# Design review: a minibinder for acyl-coenzyme A thioesterase 13

The starting design was a 63-residue minibinder that met its target, acyl-coenzyme A thioesterase 13 from Rhabditida, through two helices and the loop between them. All structures and outcomes here were computed, and none was measured in an assay.

Target sequence: MQVKPLTASSERIVCEMVVGPGHVNAKGTLHGGQTASLTDIITARAVGLTIKDQAMASIELSVSYFLPVSLGDVIEITAYVLKLGRNVAFTEAEFRRRSDGKLAAKGRHTLAILPKQPKSDGAKIAQY

Starting design: MTQAEKEAKFRRDSKQAYKDYIQSVKDVYRLNPGLAKDEKATMVEWIYENYLGEMRRLRALLN

A model of the two together, with the target as the first chain:
Amino acid sequence: MQVKPLTASSERIVCEMVVGPGHVNAKGTLHGGQTASLTDIITARAVGLTIKDQAMASIELSVSYFLPVSLGDVIEITAYVLKLGRNVAFTEAEFRRRSDGKLAAKGRHTLAILPKQPKSDGAKIAQY
Amino acid sequence: MTQAEKEAKFRRDSKQAYKDYIQSVKDVYRLNPGLAKDEKATMVEWIYENYLGEMRRLRALLN
Repeated sequence: MQVKPLTASSERIVCEMVVGPGHVNAKGTLHGGQTASLTDIITARAVGLTIKDQAMASIELSVSYFLPVSLGDVIEITAYVLKLGRNVAFTEAEFRRRSDGKLAAKGRHTLAILPKQPKSDGAKIAQY
Repeated sequence: MTQAEKEAKFRRDSKQAYKDYIQSVKDVYRLNPGLAKDEKATMVEWIYENYLGEMRRLRALLN
């Protein structure tokens, strides 16, 4: 099961995912690690609507968990670009259960925006 | 599960994956009328990547 992007703007992407068997722990609820991975991926995609041809690297990733999300639930995932600087992006993701609209988790992700790399045929490297 | 059952499931799931892909693309255009053309294309590319990933997963289950 895959994350489905729905709407976007310069500061936000809204996605959804159906929680499937591969996403859950033994209790049938969404793994906290899966939520952290989704935070990483989806916030990077939100920055990527604006920032092109530059690599990004995680500086900090954190998640707070509030409510369980059950197998078969649809989770609505909203990634916000809170601040986009030249070298750093500050982002956040909210995880809402579609069934009752309640916030189940919130993630934050700080990304380094790395300088553009030379093309590969420019691989004549200064030796030091 | 028998090989015949695996093949029948693969055909059903592949058909559904393609329908989901097409519907997701339609949803991007319907839900984002004011989004720039290159940004819509970026979202559509993400949806296509998801579809390819799902097809790889389905093929793996067939074997």

The binder's first helix and loop lay along the target's N-terminal strand, from Lys4 to Ala8. Its second helix spanned target Pro5 and a neighboring target helix bearing Arg45 and Leu49. Salt bridges joined binder Asp27 to target Lys4 and binder Glu49 to target Arg45.

In each round, a script applied several changes to the current lead, initially the starting design. Residues below belong to the binder unless identified as the target's.

## Round 1: Val28Ser/Glu49Gln/Asn50Leu

Val28 grazed target Pro5 and Leu6, Glu49 paired with target Arg45, and Asn50 rested on target Gln2 while hydrogen-bonding to the target's Val3 backbone. The variant ranked far lower than the current lead and had no reliable pose. Glutamine cannot form a salt bridge, which may have mattered, although the three changes could not be separated.

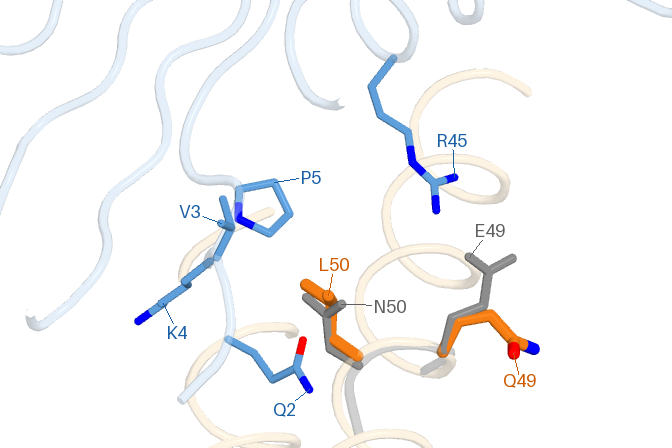
Asn50Leu/Glu49Gln overlaid on the earlier pose near target Gln2, Val3 and Arg45, with old side chains gray, new ones orange and target residues blue. In every panel, a dashed line is a polar contact in that particular model; only those that persist from model to model count as bonds in the text.

## Round 2: Met43Asn/Trp46Asp

Met43 lay against target Pro5, Thr7 and Ala8, and Trp46 covered target Pro5, Ile13, Cys15 and Arg45. The pair was strongly disfavored by the calculation, which could not place the binder with confidence. Small polar side chains probably left this largely nonpolar patch poorly covered.

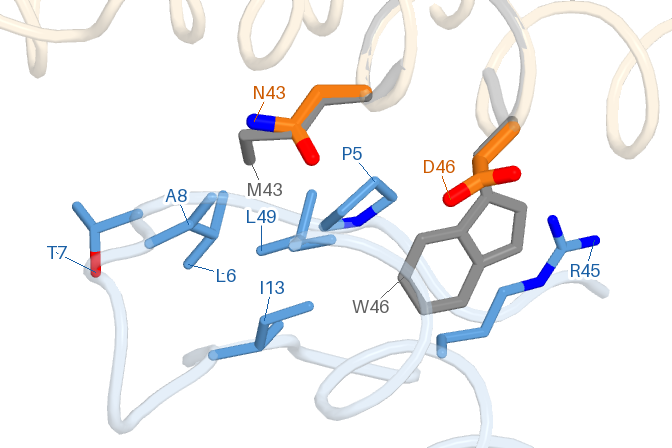
Trp46Asp/Met43Asn superposed on the earlier pose beside target Pro5, Ile13 and Arg45.

## Round 3: Leu35Arg/Met43Ser

Leu35, in the loop, shared target Ala8 with Met43. Replacing both was predicted to be highly deleterious, and no dependable pose emerged. A charged arginine and a short serine were likely poor substitutes for the hydrocarbon around that alanine's methyl group.

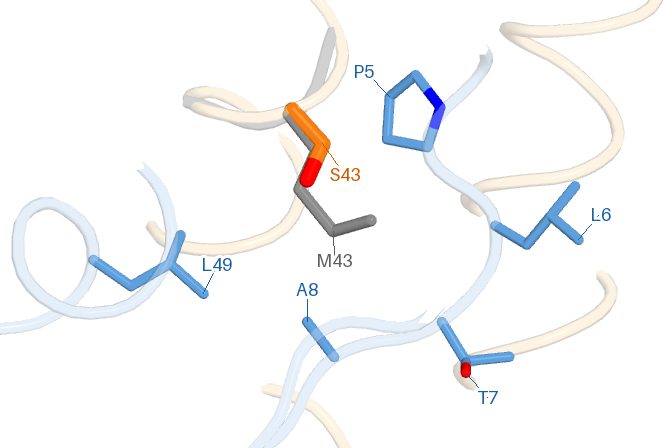
Met43Ser on the earlier pose, with target Pro5 through Ala8 and Leu49.

## Round 4: Leu31Val/Glu49Asp/Glu54Phe

Leu31 leaned on target Leu6 and Thr7, Glu49 held the salt bridge to target Arg45, and Glu54 brushed target Met1 and Gln2. This combination scored far below the current lead, with its placement uncertain. Valine may have been too short to reach the strand, but no individual change could be blamed.

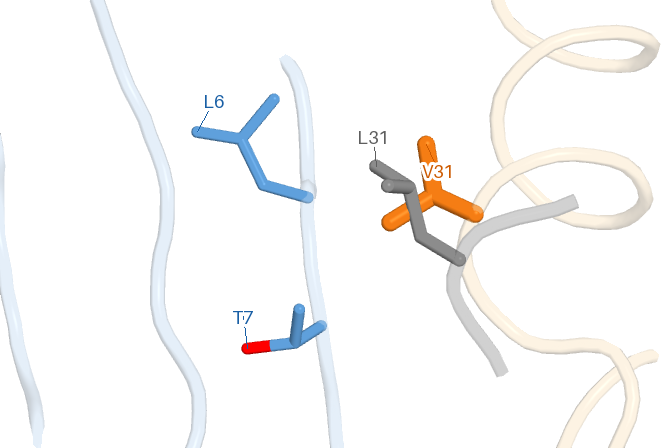
Leu31Val beside target Leu6 and Thr7.

## Round 5: Leu31Ala/Asn32Thr/Thr42Glu

Beside Leu31, Asn32 hydrogen-bonded to the target backbone at Leu6 and Ala8. Thr42 touched target Leu49 and hydrogen-bonded to target Lys52. The calculation heavily disfavored the variant and found no convincing pose. Asparagine's amide can both donate and accept hydrogen bonds along a strand edge, and threonine probably could not reproduce that geometry.

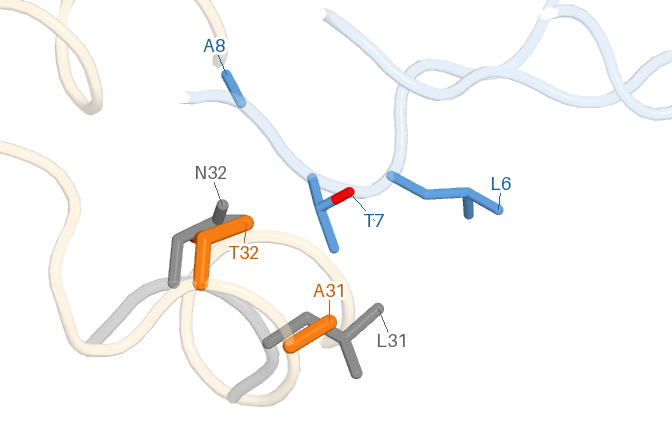
Asn32Thr/Leu31Ala laid onto the earlier pose along target Leu6, Thr7 and Ala8.

## Round 6: Leu31Tyr/Glu39Gln/Ile47Lys

Leu31 and Ile47 sat against the target strand, the latter at Pro5, while Glu39 only skimmed target Leu49. The result ranked much lower, without a trustworthy pose. Possible causes included tyrosine's bulk and a lysine charge next to the nonpolar proline ring.

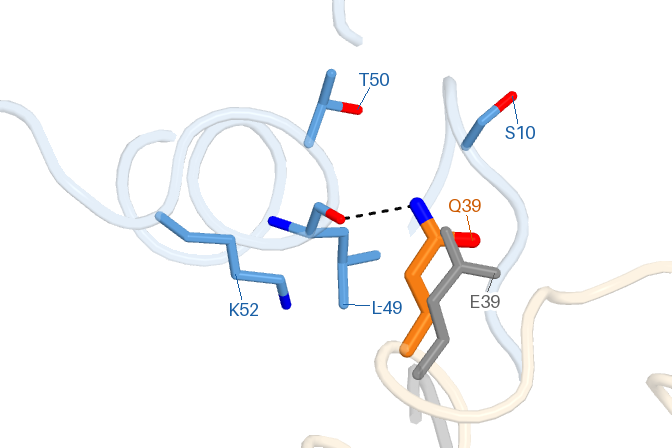
Glu39Gln near target Leu49, Thr50 and Lys52.

## Round 7: Asp38Ile/Glu39Asn

Both residues were peripheral, with Asp38 just reaching target Lys52 and Glu39 just reaching target Leu49. The changes were predicted to be strongly deleterious and left the binding mode unresolved. Such faint contacts did not explain so large a drop, though removing negative charge near a lysine might have contributed.

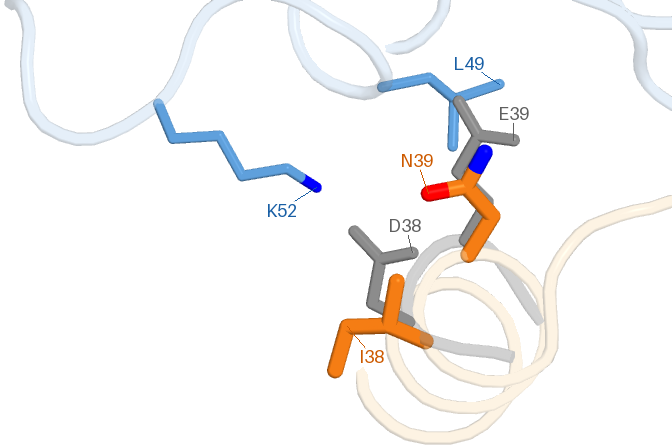
Glu39Asn/Asp38Ile overlaid on the earlier pose by target Leu49 and Lys52.

## Round 8: Met43Tyr/Asn50Thr

Met43 fitted against target Pro5, Thr7 and Ala8, and Asn50 contacted target Gln2 and Val3. The design scored far below the current lead and could not be positioned reliably. A rigid tyrosine ring may not have fitted where the flexible methionine did, although threonine's share was unknown.

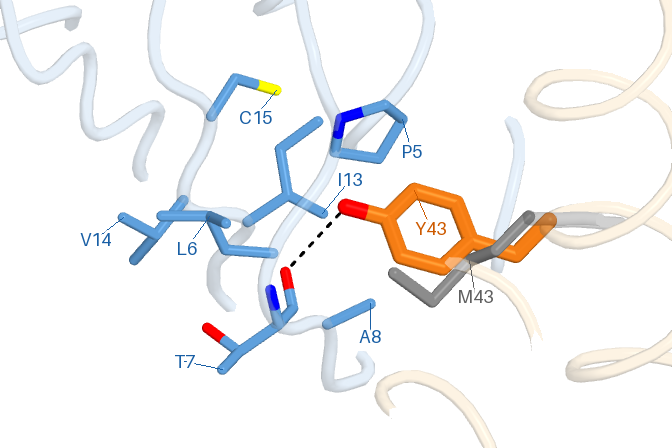
Met43Tyr among target Pro5 through Ala8 and Ile13 through Cys15.

## Round 9: Asn32His/Glu39Tyr/Glu49Leu

Asn32 bonded to the target strand's backbone, Glu39 lay at the edge of target Leu49, and Glu49 paired with target Arg45. A far lower ranking followed, again with an uncertain pose. Leucine removed the salt-bridging charge, and histidine probably fitted the backbone less well than the amide had.

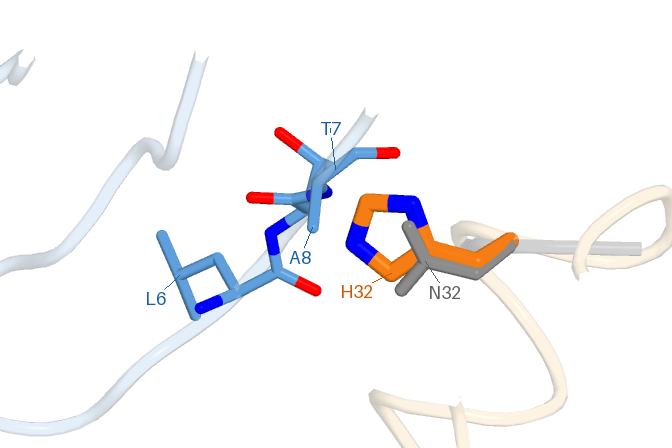
Asn32His superposed on the earlier pose next to target Leu6, Thr7 and Ala8.

## Round 10: Glu49Gln/Asn50His

These neighbors had supplied the salt bridge to target Arg45 and the hydrogen bond to target Val3. Changing them was strongly disfavored, and the model settled on no credible arrangement. As in rounds 1 and 9, position 49 lost its charge, a plausible common cause that was never tested alone.

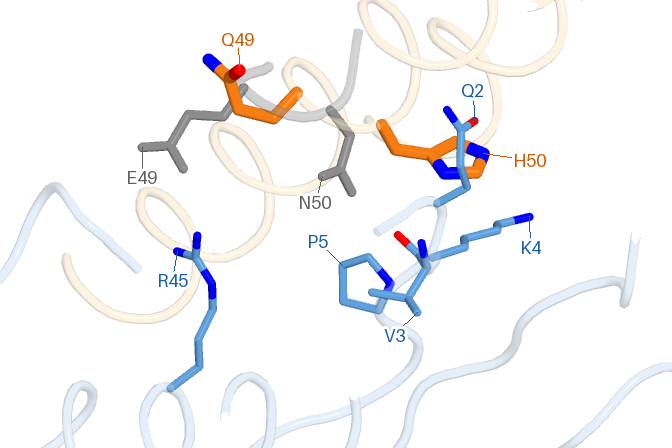
Asn50His/Glu49Gln with target Gln2 through Pro5 and Arg45.

## Round 11: Asn32Gln/Thr42Pro/Glu54Ser

Asn32 engaged the target backbone at Leu6 and Ala8, Thr42 met target Leu49 and Lys52, and Glu54 lightly touched the target's N-terminus. The variant ranked far below the current lead and lacked a dependable pose. Glutamine's extra carbon may have misplaced the amide, and proline could have distorted the second helix.

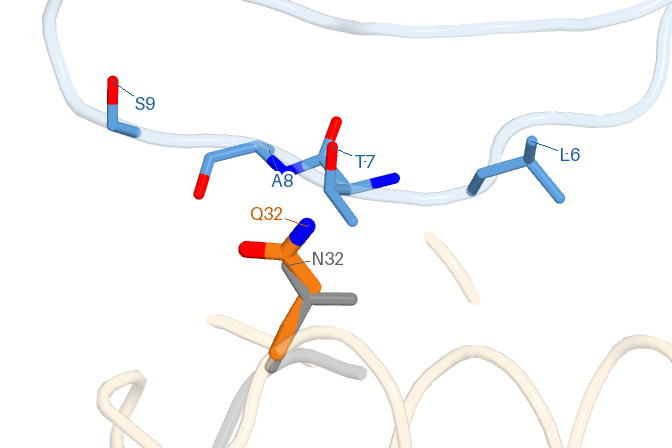
Asn32Gln on the earlier pose, alongside target Leu6 through Ser9.

## Round 12: Trp46Phe/Glu49Asp

Trp46 lay over target Pro5, Ile13, Cys15 and Arg45, and Glu49 paired with that arginine. This variant scored far above the starting design and became the current lead.

Phe46 kept target Pro5, Cys15 and Arg45, gave up target Ile13, and reached target Val3, Ile41 and Ile42. Asp49 preserved the salt bridge. Elsewhere, Met43 picked up target Ile13, Glu39 settled against target Leu49, and Asp38 formed a salt bridge with target Lys52. The smaller ring probably let the second helix seat more closely. Glu49Asp had also appeared in round 4, so it did not guarantee a gain, but neither change was isolated.

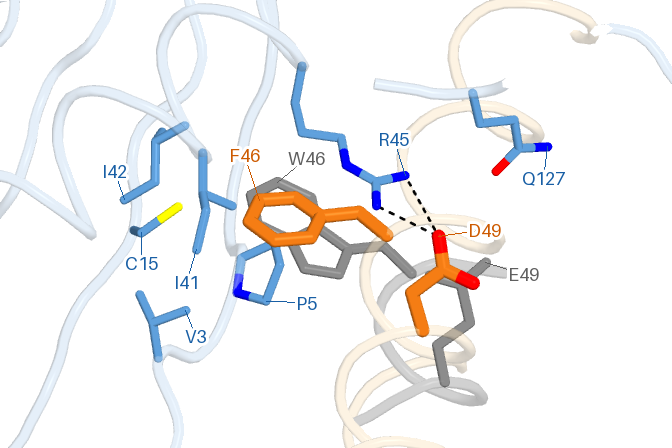
Trp46Phe/Glu49Asp amid target Val3, Pro5, Cys15, Ile41, Ile42 and Arg45.

## Round 13: Val28Phe/Glu39Asn/Asn50Ile

In the current lead, Val28 hardly reached target Pro5 and Leu6, Glu39 rested on target Leu49, and Asn50 hydrogen-bonded to the target's Val3 backbone. The set was predicted to be beneficial, and the variant took over as the current lead.

Phe28 stretched along target Leu6, Thr7 and Ala8. Asn39 still touched target Leu49 and now hydrogen-bonded to its backbone and to target Lys52. Ile50 traded the hydrogen bond for packing against target Gln2, Val3 and Pro5. Met43 gained target Leu49 and lost target Thr7, Phe46 lost target Val3, and Asp38 lost its salt bridge. Broader nonpolar coverage and the new hydrogen bonds apparently outweighed those losses. Glu39Asn had fared differently in round 7, suggesting that context mattered.

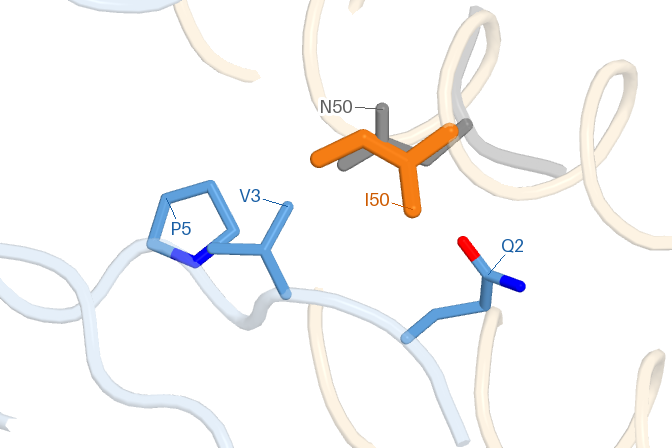
Asn50Ile beside target Gln2, Val3 and Pro5.

## Round 14: Ser24Val/Leu35Ala/Met43Asp

Ser24 touched target Lys4, Leu35 touched target Ala8, and Met43 now bridged target Pro5, Ala8, Ile13 and Leu49. The calculation strongly disfavored these changes and produced no reliable pose. Burying a carboxylate among nonpolar residues was probably costly, and alanine offered less cover than leucine.

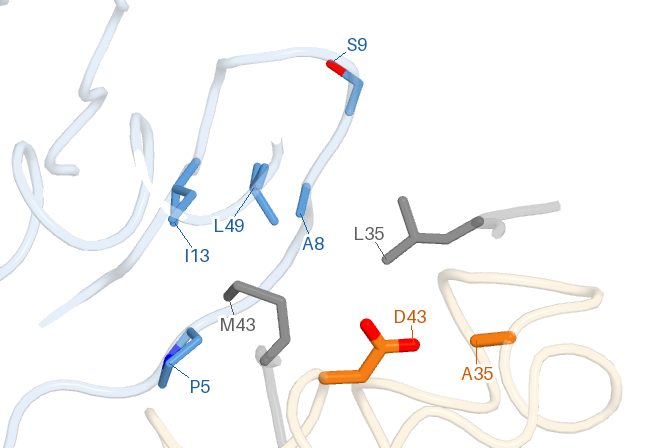
Met43Asp/Leu35Ala overlaid on the earlier pose near target Pro5, Ala8, Ile13 and Leu49.

## Round 15: Ser24Asp/Phe28Ile

Ser24 sat against target Lys4, and Phe28 covered target Leu6 through Ala8. The variant ranked lower than the current lead and was set aside. It adopted a different pose, in which Asp24 hydrogen-bonded to target Asn87 and touched target Val88, while Ile28 met target Phe90. Losing the ring may have loosened the modelled hold on the original strand, but the new contacts did not explain the drop.

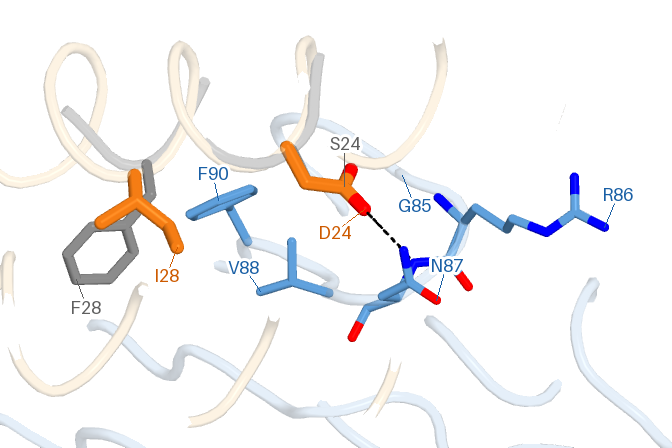
Ser24Asp/Phe28Ile, with the old binder laid onto the new pose, near target Asn87, Val88 and Phe90.

## Round 16: Glu45Val/Phe46Glu/Ile50Leu

Glu45 grazed target Arg45, Phe46 nestled against target Pro5, Ile41 and Arg45, and Ile50 covered target Gln2, Val3 and Pro5. This design scored far below the current lead.

Val45 made no lasting contact, and Leu50 kept only target Val3 and Pro5. Glu46 formed a salt bridge with target Arg45 but left target Pro5 and Ile41, and Asp49 lost its own bridge. Phe28 also lost target Thr7, and Asp38 lost target Lys52. The new ion pair seemingly just displaced an existing one, at the price of the ring's packing.

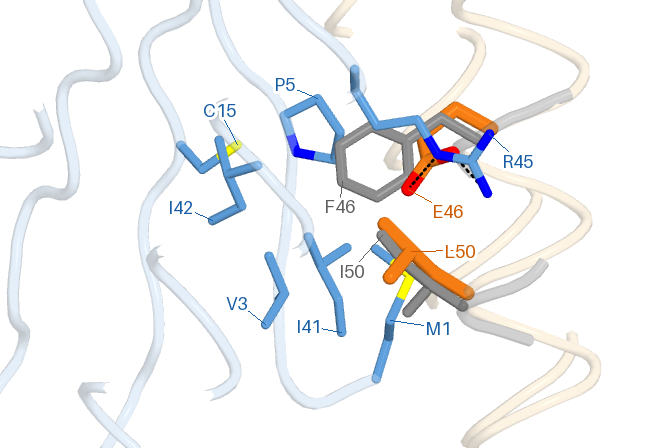
Phe46Glu/Ile50Leu with target Val3, Pro5, Ile41 and Arg45.

## Round 17: Asp27Glu/Met43Lys/Phe46Trp

Asp27 paired with target Lys4, while Met43 and Phe46 filled the space between the target's strand and helix. The changes were predicted to be severely deleterious, leaving the pose undetermined. Tryptophan had been accommodated in the starting design, so lysine in methionine's nonpolar site was the likelier main cause.

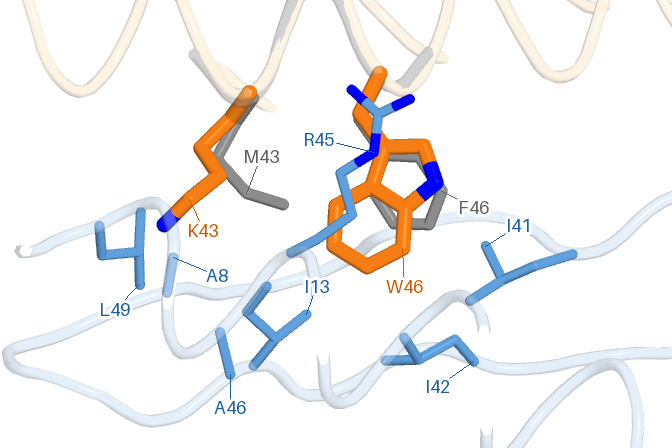
Phe46Trp/Met43Lys superposed on the earlier pose by target Ile13, Ile41, Arg45 and Leu49.

## Round 18: Leu31Ala/Phe46Tyr/Ile47Lys

Leu31 contacted target Leu6, Phe46 contacted target Pro5, Ile41 and Arg45, and Ile47 also met that proline. The variant ranked far lower and had no convincing placement, so the current lead stood. A hydroxyl and a charge around target Pro5, together with thinner cover on target Leu6, probably undermined the nonpolar packing.

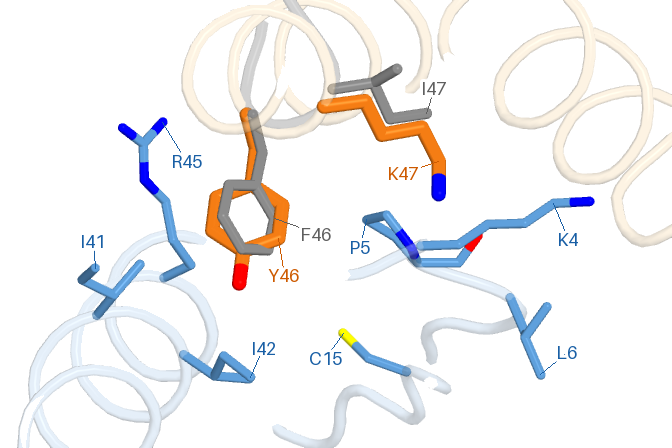
Phe46Tyr/Ile47Lys laid onto the earlier pose around target Pro5, Cys15, Ile41 and Arg45.

## The final design

The best design came from round 13 and carried Val28Phe/Glu39Asn/Trp46Phe/Glu49Asp/Asn50Ile. It ranked far higher than the starting design, and its interface was predicted with confidence.

Final sequence: MTQAEKEAKFRRDSKQAYKDYIQSVKDFYRLNPGLAKDNKATMVEFIYDIYLGEMRRLRALLN

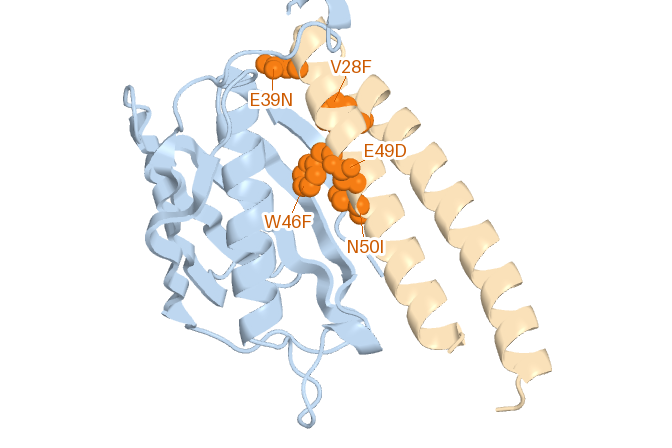
The final complex, with the target pale blue, the binder pale orange and side chains that differ from the start as orange spheres.

## What this target wants from a binder

Because changes always came in groups, the preferences at individual positions remain inferences.

The predictions favored a nonpolar center on the second helix: phenylalanine at 46 against target Pro5, Ile41 and Arg45, flexible methionine at 43 between target Ala8, Ile13 and Leu49, and isoleucines at 47 and 50 around target Pro5. Along the target strand from Leu6 to Ala8, they favored an aromatic ring at 28, leucines at 31 and 35, and asparagine at 32 to hydrogen-bond to the backbone.

At the rim, the favored designs kept acidic side chains at 27 and 49, facing target Lys4 and Arg45. The best also used Asn39 and Thr42 to hydrogen-bond to target Lys52.

The calculation disfavored every variant that replaced Leu31, Asn32, Leu35, Thr42 or Met43, neutralized position 49, or put a charge at 46 or 47. The predictions therefore favor preserving the backbone hydrogen bonds of Asn32 and keeping charges at the rim, even where a central one could form a salt bridge.